Q: A binder for this bacterial NIPSNAP domain-containing protein faces a mixed surface, where helices and strands set charged side chains beside nonpolar ones. What are we starting with?

The target: MIVEMRTYTLRPGTHPEYLKVYEAMGMEAQKEILGHMVGYYSTEIGPLNQIIHMWAYDSLDERSERRAKLMKDPRWQKMLPELRKYIKSQETKILVPAPFVKIPKID

The starting nanobody: QLQLVESGGGLVQAGGSLRLSCTASGSAEYMGWFRQGPGKEREFVAVIIVRSGKAYYVDSVKGRFTISRDNAKNTLYLQMNSLKSEDTAVYYCAAAQEFGDFWAYWGKGTRVTVSS

A model of the two together, with the target as the first chain:
């Protein structure tokens, strides 16, 4: 099992608009197609203007397949140009959960 | 800096076949085809996972279109069979970088016209 942690650095002060667009246009599609949302956050203290969201998969192959299906989804395709206005950069980490942790799932 | 160049468009009769090509200057995690019909928004046609070769299609082209890739030539293909007038569009090759969320790279397109 792996956890992908995606970090988007946004233009200053735009995270409320980002979250509104995401929730309205793409959240259901992403949760449905990726299957296991671990968490979705914005930074309050530290490096500001970041959205951090995490997704669990059994393997990198599963990740690639689920994300390919997401990239073809019409709801996702319609949302992405709207979110792109706010995003300055993105980073990704692939994490290995510690064996003693049960990974949460956001429904 | 990934450059994509499409070719193979043309005029074809309904029921006919056409093969589009897209030569890439580098590698990507996903490659795909989009199309834009007259007076319509650009729409998804097909995607291939470069590493595994697994492919996904919009429902309207399933069973008629096949996306594939020649790794040695760094070339993406779209085999289009049983063409319909509704398939008339400019076809675009697109690519997404590893771990990116966006179709960041686009070709200039190749025109396909299906006449009845």
């Amino acid at each position: 099992m792996i956890v992908e942690m995606r970090t988007y650095t946004l233009r200053p002060g735009t995270h409320p608009e980002y979250l509104k667009v995401y929730e309205a246009m793409g959240m259901e599609a992403q949760k449905e197609i990726l299957g296991h949302m671990v968490g979705y956050y914005s930074t309050e203290i530290g490096p500001l203007n970041q959205i951090i969201h995490m997704w669990a998969y059994d393997s990198l192959d599963e990740r690639s397949e689920r994300r390919a299906k997401l990239m073809k989804d019409p709801r996702w395709q319609k949302m992405l140009p709207e979110l792109r206005k706010y995003i300055k950069s993105q980073e990704t980490k692939i994490l290995v959960p510690a064996p003693f942790v049960k990974i949460p799932k956001i429904d | 800096q990934l450059q994509l160049v499409e070719s193979g468009g043309g005029l074809v009769q309904a029921g006919g076949s056409l093969r589009l090509s897209c030569t890439a200057s580098g590698s990507a995690e996903y490659m795909g085809w989009f199309r834009q019909g007259p007076g319509k928004e650009r729409e998804f046609v097909a995607v291939i996972i470069v590493r595994s070769g697994k492919a996904y299609y919009v429902d309207s082209v399933k069973g008629r279109f096949t996306i594939s890739r020649d790794n040695a030539k760094n070339t993406l293909y779209l085999q289009m069979n049983s063409l319909k007038s509704e398939d008339t569009a400019v076809y675009y090759c697109a690519a997404a970088q590893e771990f990116g969320d966006f179709w960041a790279y686009w070709g200039k397109g190749t025109r396909v016209t299906v006449s009845s």

A: A nanobody modelled with its framework and loops against the helices and its third binding loop reaching the strands. Every structure and effect on binding here is computed rather than measured. Numbering runs sequentially along each chain, without an antibody scheme. Each mutant is built on, and compared with, the best design so far, the incumbent.

Q: What does p.Ala96Ile do?

A: Binder Ala96 only grazes target Met71. The mutant scores above the starting design and becomes the incumbent. Ile96 rests against Met71, and nearby the backbone of binder Gly100 gains a hydrogen bond to target Arg67. The larger hydrocarbon probably fills a gap beside the nonpolar methionine.

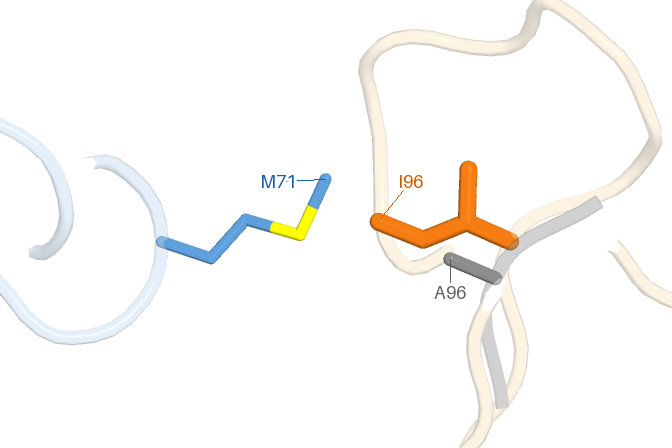
The change p.Ala96Ile beside target Met71, with the old side chain gray, the new one orange and the target's residues blue. Throughout, dashed lines are the polar contacts of just the one model drawn; the description keeps to bonds found in a majority of the models.

Q: And p.Phe102Asn?

A: Binder Phe102 lies among target Leu80, Arg84 and Ile87. This mutant scores far below the incumbent and is dropped. Asn102 keeps only Arg84, and neighboring binder Asp101 loses its packing against target Arg6 and Tyr8. A small polar amide seems a poor substitute for a ring that covers leucine and isoleucine.

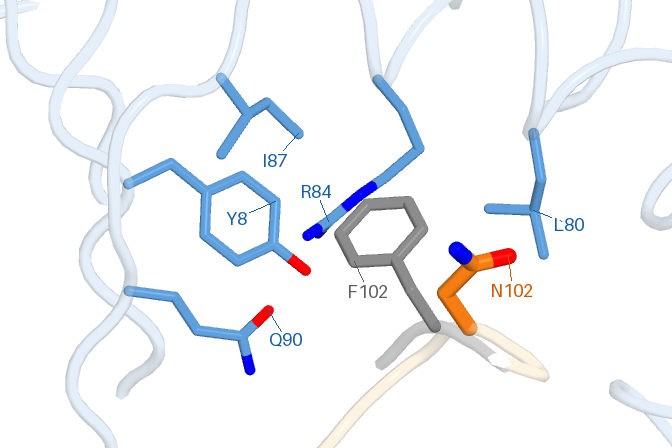
The change p.Phe102Asn among target Tyr8, Leu80, Arg84, Ile87 and Gln90.

Q: How does p.Ile49Val fare?

A: Binder Ile49 spans Ser64, Glu65 and Ala68 on a target helix. Valine scores below it, so isoleucine stays. One carbon smaller, Val49 reaches only Ser64, which suggests that the extra reach is needed to cover this turn of the helix.

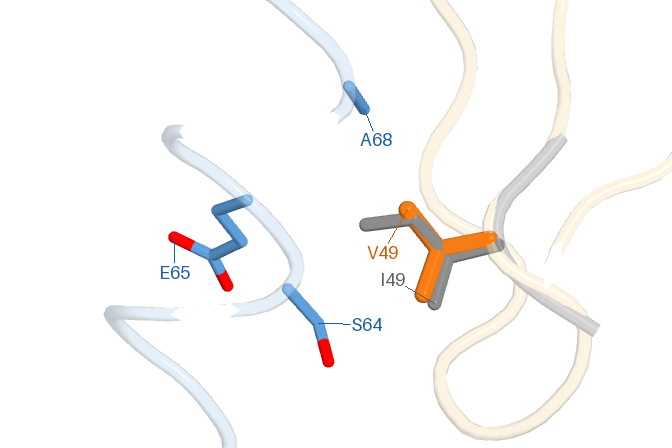
Position 49 in p.Ile49Val, with target Ser64, Glu65 and Ala68.

Q: What about p.Tyr56Asp?

A: Binder Tyr56 leans on target Ala68 and Lys69. The mutant scores below the incumbent and is not kept. Asp56 gives up those partners for contact and a salt bridge with target Lys72. That charge pair apparently fails to repay the lost packing, perhaps because charged groups must shed water to meet.

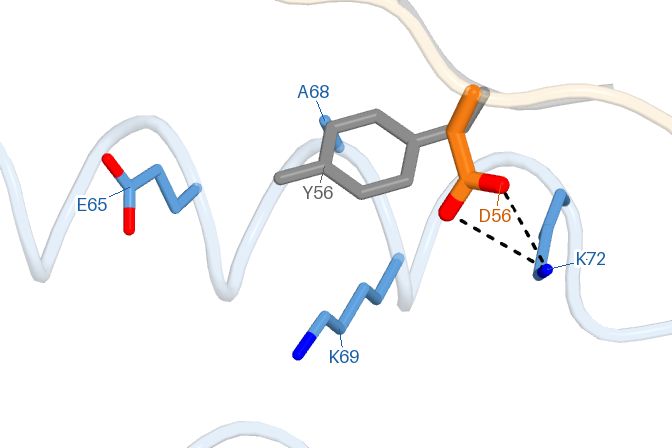
The change p.Tyr56Asp facing target Glu65, Ala68, Lys69 and Lys72.

Q: What happens with p.Phe99Gly?

A: The ring of binder Phe99 touches target Arg63, Thr92 and Ile94, while its backbone hydrogen-bonds to Arg6 and Gln90. Glycine scores above the incumbent and is carried forward with Ile96. Gly99 retains just the backbone bond to Arg6, and binder Phe102 now meets target Gln90. The contacts alone hardly explain the gain. Possibly the ring strains the loop, and glycine lets it settle.

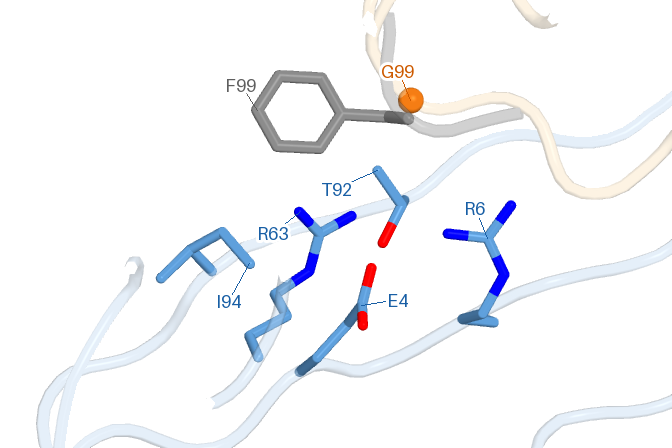
The change p.Phe99Gly near target Glu4, Arg6, Arg63, Thr92 and Ile94.

Q: How about the pair p.Lys54Ser/p.Asp101Ser?

A: Binder Lys54 forms a salt bridge with target Glu65. Binder Asp101 bridges to target Arg6 and Arg67 and hydrogen-bonds to Tyr8. Together the changes score far below the incumbent, and neither is kept. Ser54 scarcely reaches Glu65, while Ser101 hydrogen-bonds to Arg6, Tyr8 and Gln90. Lost charge pairing and packing are plausible causes, but the cost cannot be assigned to either position.

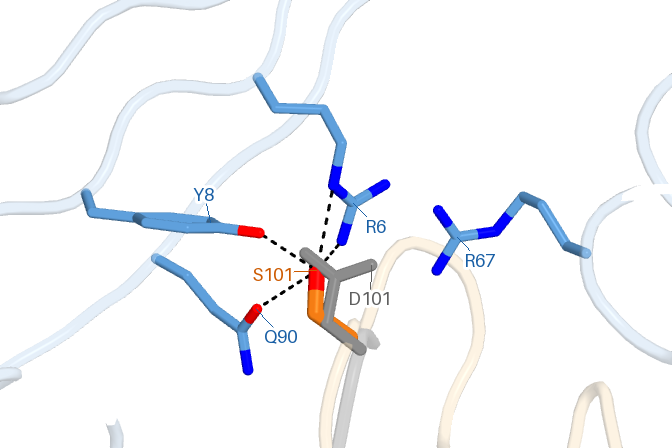
The p.Asp101Ser change with target Arg6, Tyr8, Arg67 and Gln90.

Q: And p.Asp101Ile alone?

A: This again removes the aspartate's links to target Arg6, Arg67 and Tyr8. The mutant scores about level with the incumbent, which keeps Asp101. Ile101 nestles against target Tyr8, Trp76, Leu80 and Gln90 and preserves a backbone hydrogen bond to Gln90. Nonpolar packing appears to compensate for the salt bridges, so a negative charge seems optional here.

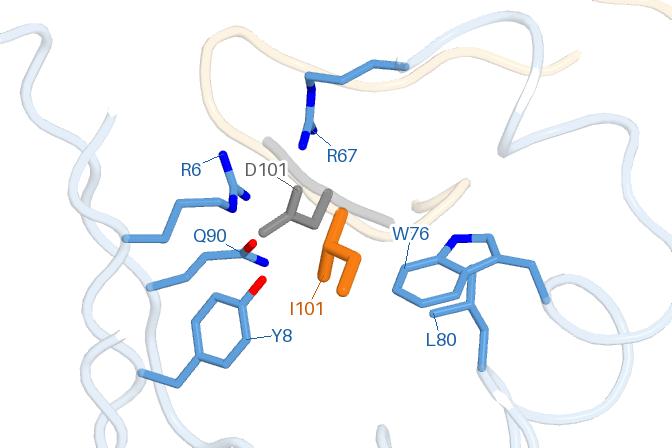
The change p.Asp101Ile amid target Arg6, Tyr8, Arg67, Trp76, Leu80 and Gln90.

Q: What comes of p.Tyr56Thr/p.Ile96Leu?

A: Binder Tyr56 covers target Ala68 and Lys69, and binder Ile96 meets Met71. The two designs score roughly alike, so the incumbent stands. Thr56 touches Ala68 and Lys72, and Leu96 merely brushes Met71. Meanwhile binder Phe44 and Val47 pick up Met71, and binder Asp59 forms a salt bridge with Lys72. These gains may offset the losses, though the pair could also hide opposing effects.

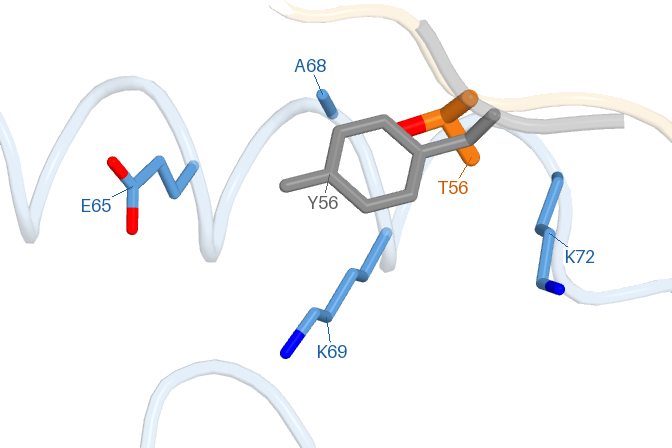
The p.Tyr56Thr change beside target Glu65, Ala68, Lys69 and Lys72.

Q: Where does p.Tyr30His land?

A: Binder Tyr30 hydrogen-bonds to the backbone of target Ser64 and lies along Ser64, Ala68 and Met71. Histidine scores far below it and is set aside. His30 keeps the hydrogen bond but packs only against Ala68. The bond alone is evidently insufficient, and the longer tyrosine probably matters for covering successive helical turns.

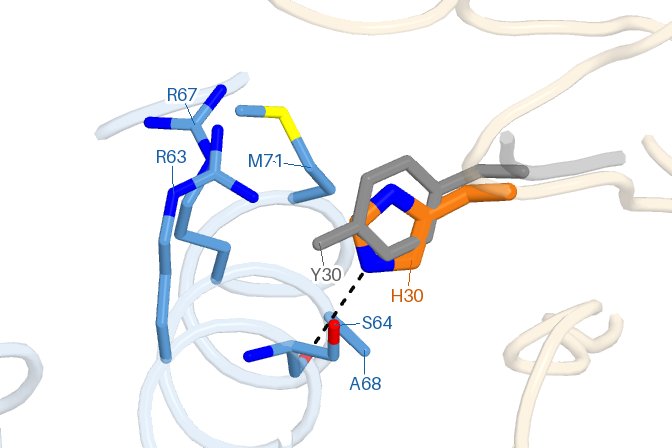
The change p.Tyr30His along target Arg63, Ser64, Arg67, Ala68 and Met71.

Q: What is the effect of p.Val47Trp?

A: Binder Val47 sits against target Ala68. With tryptophan the design scores far below the incumbent, so valine remains. Trp47 reaches Ala68, Met71 and Lys72, but binder Phe44 loses target Lys72 and Gln77, and binder Tyr30 no longer packs against Ser64. The bulky ring likely makes its contacts by displacing well-placed neighbors.

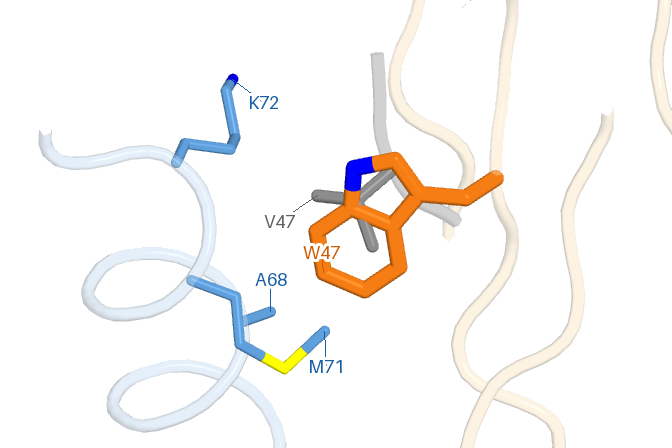
Position 47 in p.Val47Trp, with target Ala68, Met71 and Lys72.

Q: And p.Ile49Phe?

A: Binder Ile49 still contacts target Ser64, Glu65 and Ala68. This mutant scores far below the incumbent and is discarded. The prediction gives no reliable placement for Phe49, so contacts cannot explain the result. Taken with valine, it hints at a space suited to isoleucine's size and shape.

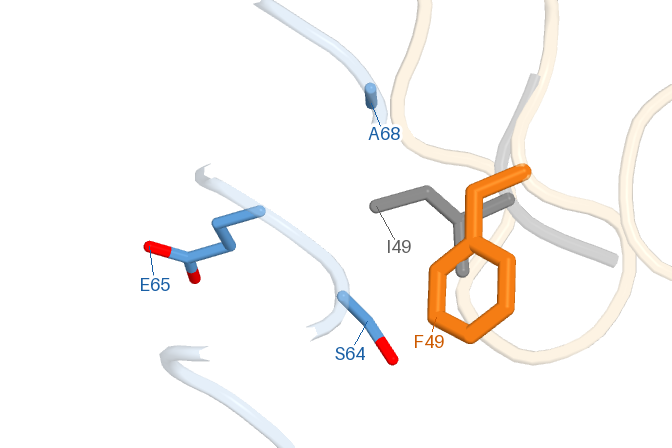
The change p.Ile49Phe near target Ser64, Glu65 and Ala68.

Q: How does p.Gly100Ile compare?

A: Binder Gly100 hydrogen-bonds through its backbone to target Arg67. Isoleucine scores below glycine, which is retained. Ile100 loses that bond and only skims target Arg6, Arg67 and Gln90. A branched side chain may shift the backbone while offering little packing in return.

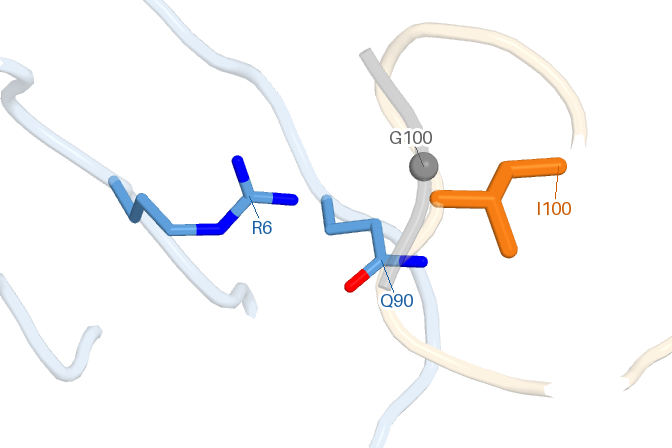
The change p.Gly100Ile beside target Arg6 and Gln90.

Q: What does p.Tyr30Asn give?

A: Binder Tyr30 has its hydrogen bond to target Ser64 and its ring over Ala68 and Met71. The mutant scores far below the incumbent, and tyrosine stays. Asn30 makes no such bond and has only glancing contact with Ala68. As with histidine, a shorter polar side chain seems unable to cover the helix.

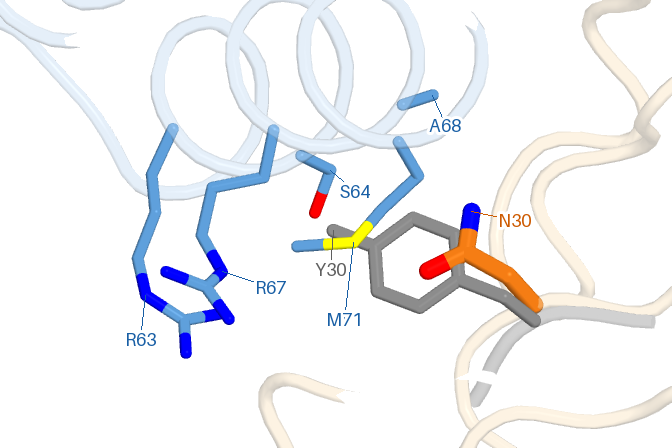
The change p.Tyr30Asn facing target Arg63, Ser64, Arg67, Ala68 and Met71.

Q: What about p.Gly100Pro?

A: The contact at stake is binder Gly100's backbone bond to target Arg67. Proline scores far below the incumbent and is not adopted. Pro100 keeps the bond, so the contacts leave the drop unexplained. Both proline and isoleucine restrict backbone angles, and the loop may need a shape that glycine adopts more easily.

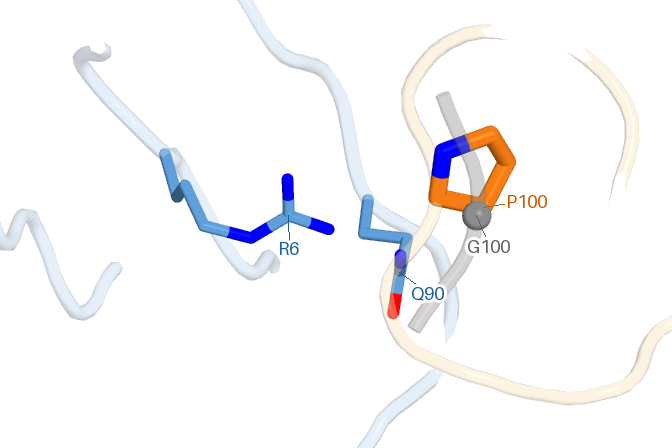
Position 100 in p.Gly100Pro, with target Arg6 and Gln90.

Q: How does p.Phe102Trp/p.Ala104Asp turn out?

A: Binder Phe102 touches target Leu80, Arg84, Ile87 and Gln90, while binder Ala104 has no lasting partner. The mutant scores above the incumbent and replaces it. Trp102 holds the same partners, adds target Tyr8 and hydrogen-bonds to the backbone of Leu80. Asp104 forms a salt bridge with Arg84. Tryptophan offers a broader ring with a hydrogen-bond donor, and aspartate complements the arginine. Either or both could account for the gain.

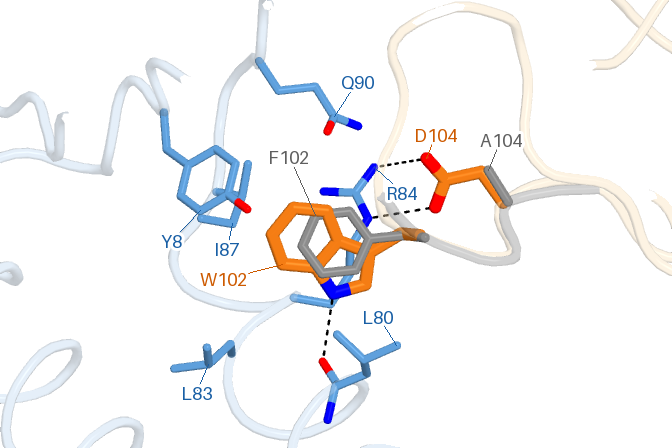
The changes p.Phe102Trp/p.Ala104Asp among target Tyr8, Leu80, Leu83, Arg84, Ile87 and Gln90.

Q: And p.Gly99Phe/p.Asp104Ala?

A: Binder Gly99 has a backbone bond to target Arg6, and binder Asp104 pairs with Arg84. This combination scores below the incumbent, so Gly99 and Asp104 remain. Phe99 regains target Arg63, Gln90, Thr92 and Ile94, while Ala104 loses the salt bridge. Binder Tyr30, Phe44 and Val47 also give up some helix contact. That fits the earlier preference for glycine at 99, but the two changes are not separated here.

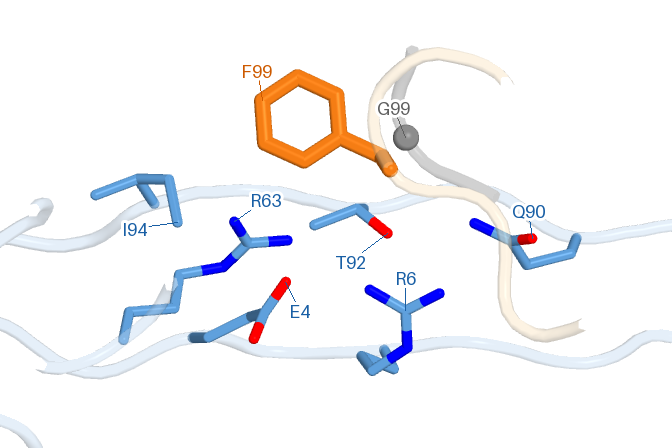
The p.Gly99Phe change near target Glu4, Arg6, Arg63, Gln90, Thr92 and Ile94.

Q: Which design is best overall?

A: The one carrying p.Ala96Ile/p.Phe99Gly/p.Phe102Trp/p.Ala104Asp. It scores far above the start, and its interface is predicted with confidence.

Its sequence: QLQLVESGGGLVQAGGSLRLSCTASGSAEYMGWFRQGPGKEREFVAVIIVRSGKAYYVDSVKGRFTISRDNAKNTLYLQMNSLKSEDTAVYYCAAIQEGGDWWDYWGKGTRVTVSS

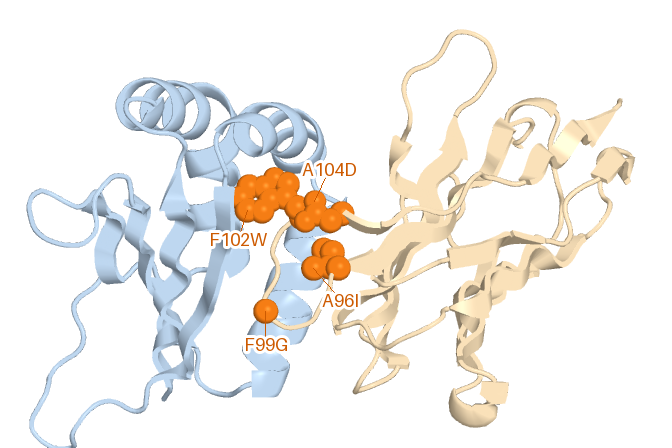
The whole final complex, with the target pale blue, the binder pale orange and side chains that differ from the start as orange spheres.

Q: So what does this target want from a binder?

A: The predictions favor closely fitted, largely nonpolar cover along the target helix from Ser64 to Met71. On the binder, that means tyrosine at 30, compact valine at 47, isoleucine at 49 and a hydrocarbon larger than alanine at 96. Tyrosine suits 56, with threonine tolerated alongside Leu96.

In the third binding loop, they favor glycines at 99 and 100 and a large aromatic at 102 against target Leu80, Arg84 and Ile87. The best version combines Trp102 with Asp104 facing Arg84. Position 101 accepts either aspartate for the nearby arginines or isoleucine for the nonpolar surface beside them. The best design also keeps binder Lys54 paired with target Glu65, and binder Glu29 with target Arg63, though neither pair is tested alone.

The predictions disfavor smaller polar residues at 30 or 102, the large rings tried at 47, 49 and 99, valine at 49, aspartate at 56, a stiffened backbone at 100, and serines at 54 and 101 together. An added contact or salt bridge appears to help only when it does not cost the fit around it.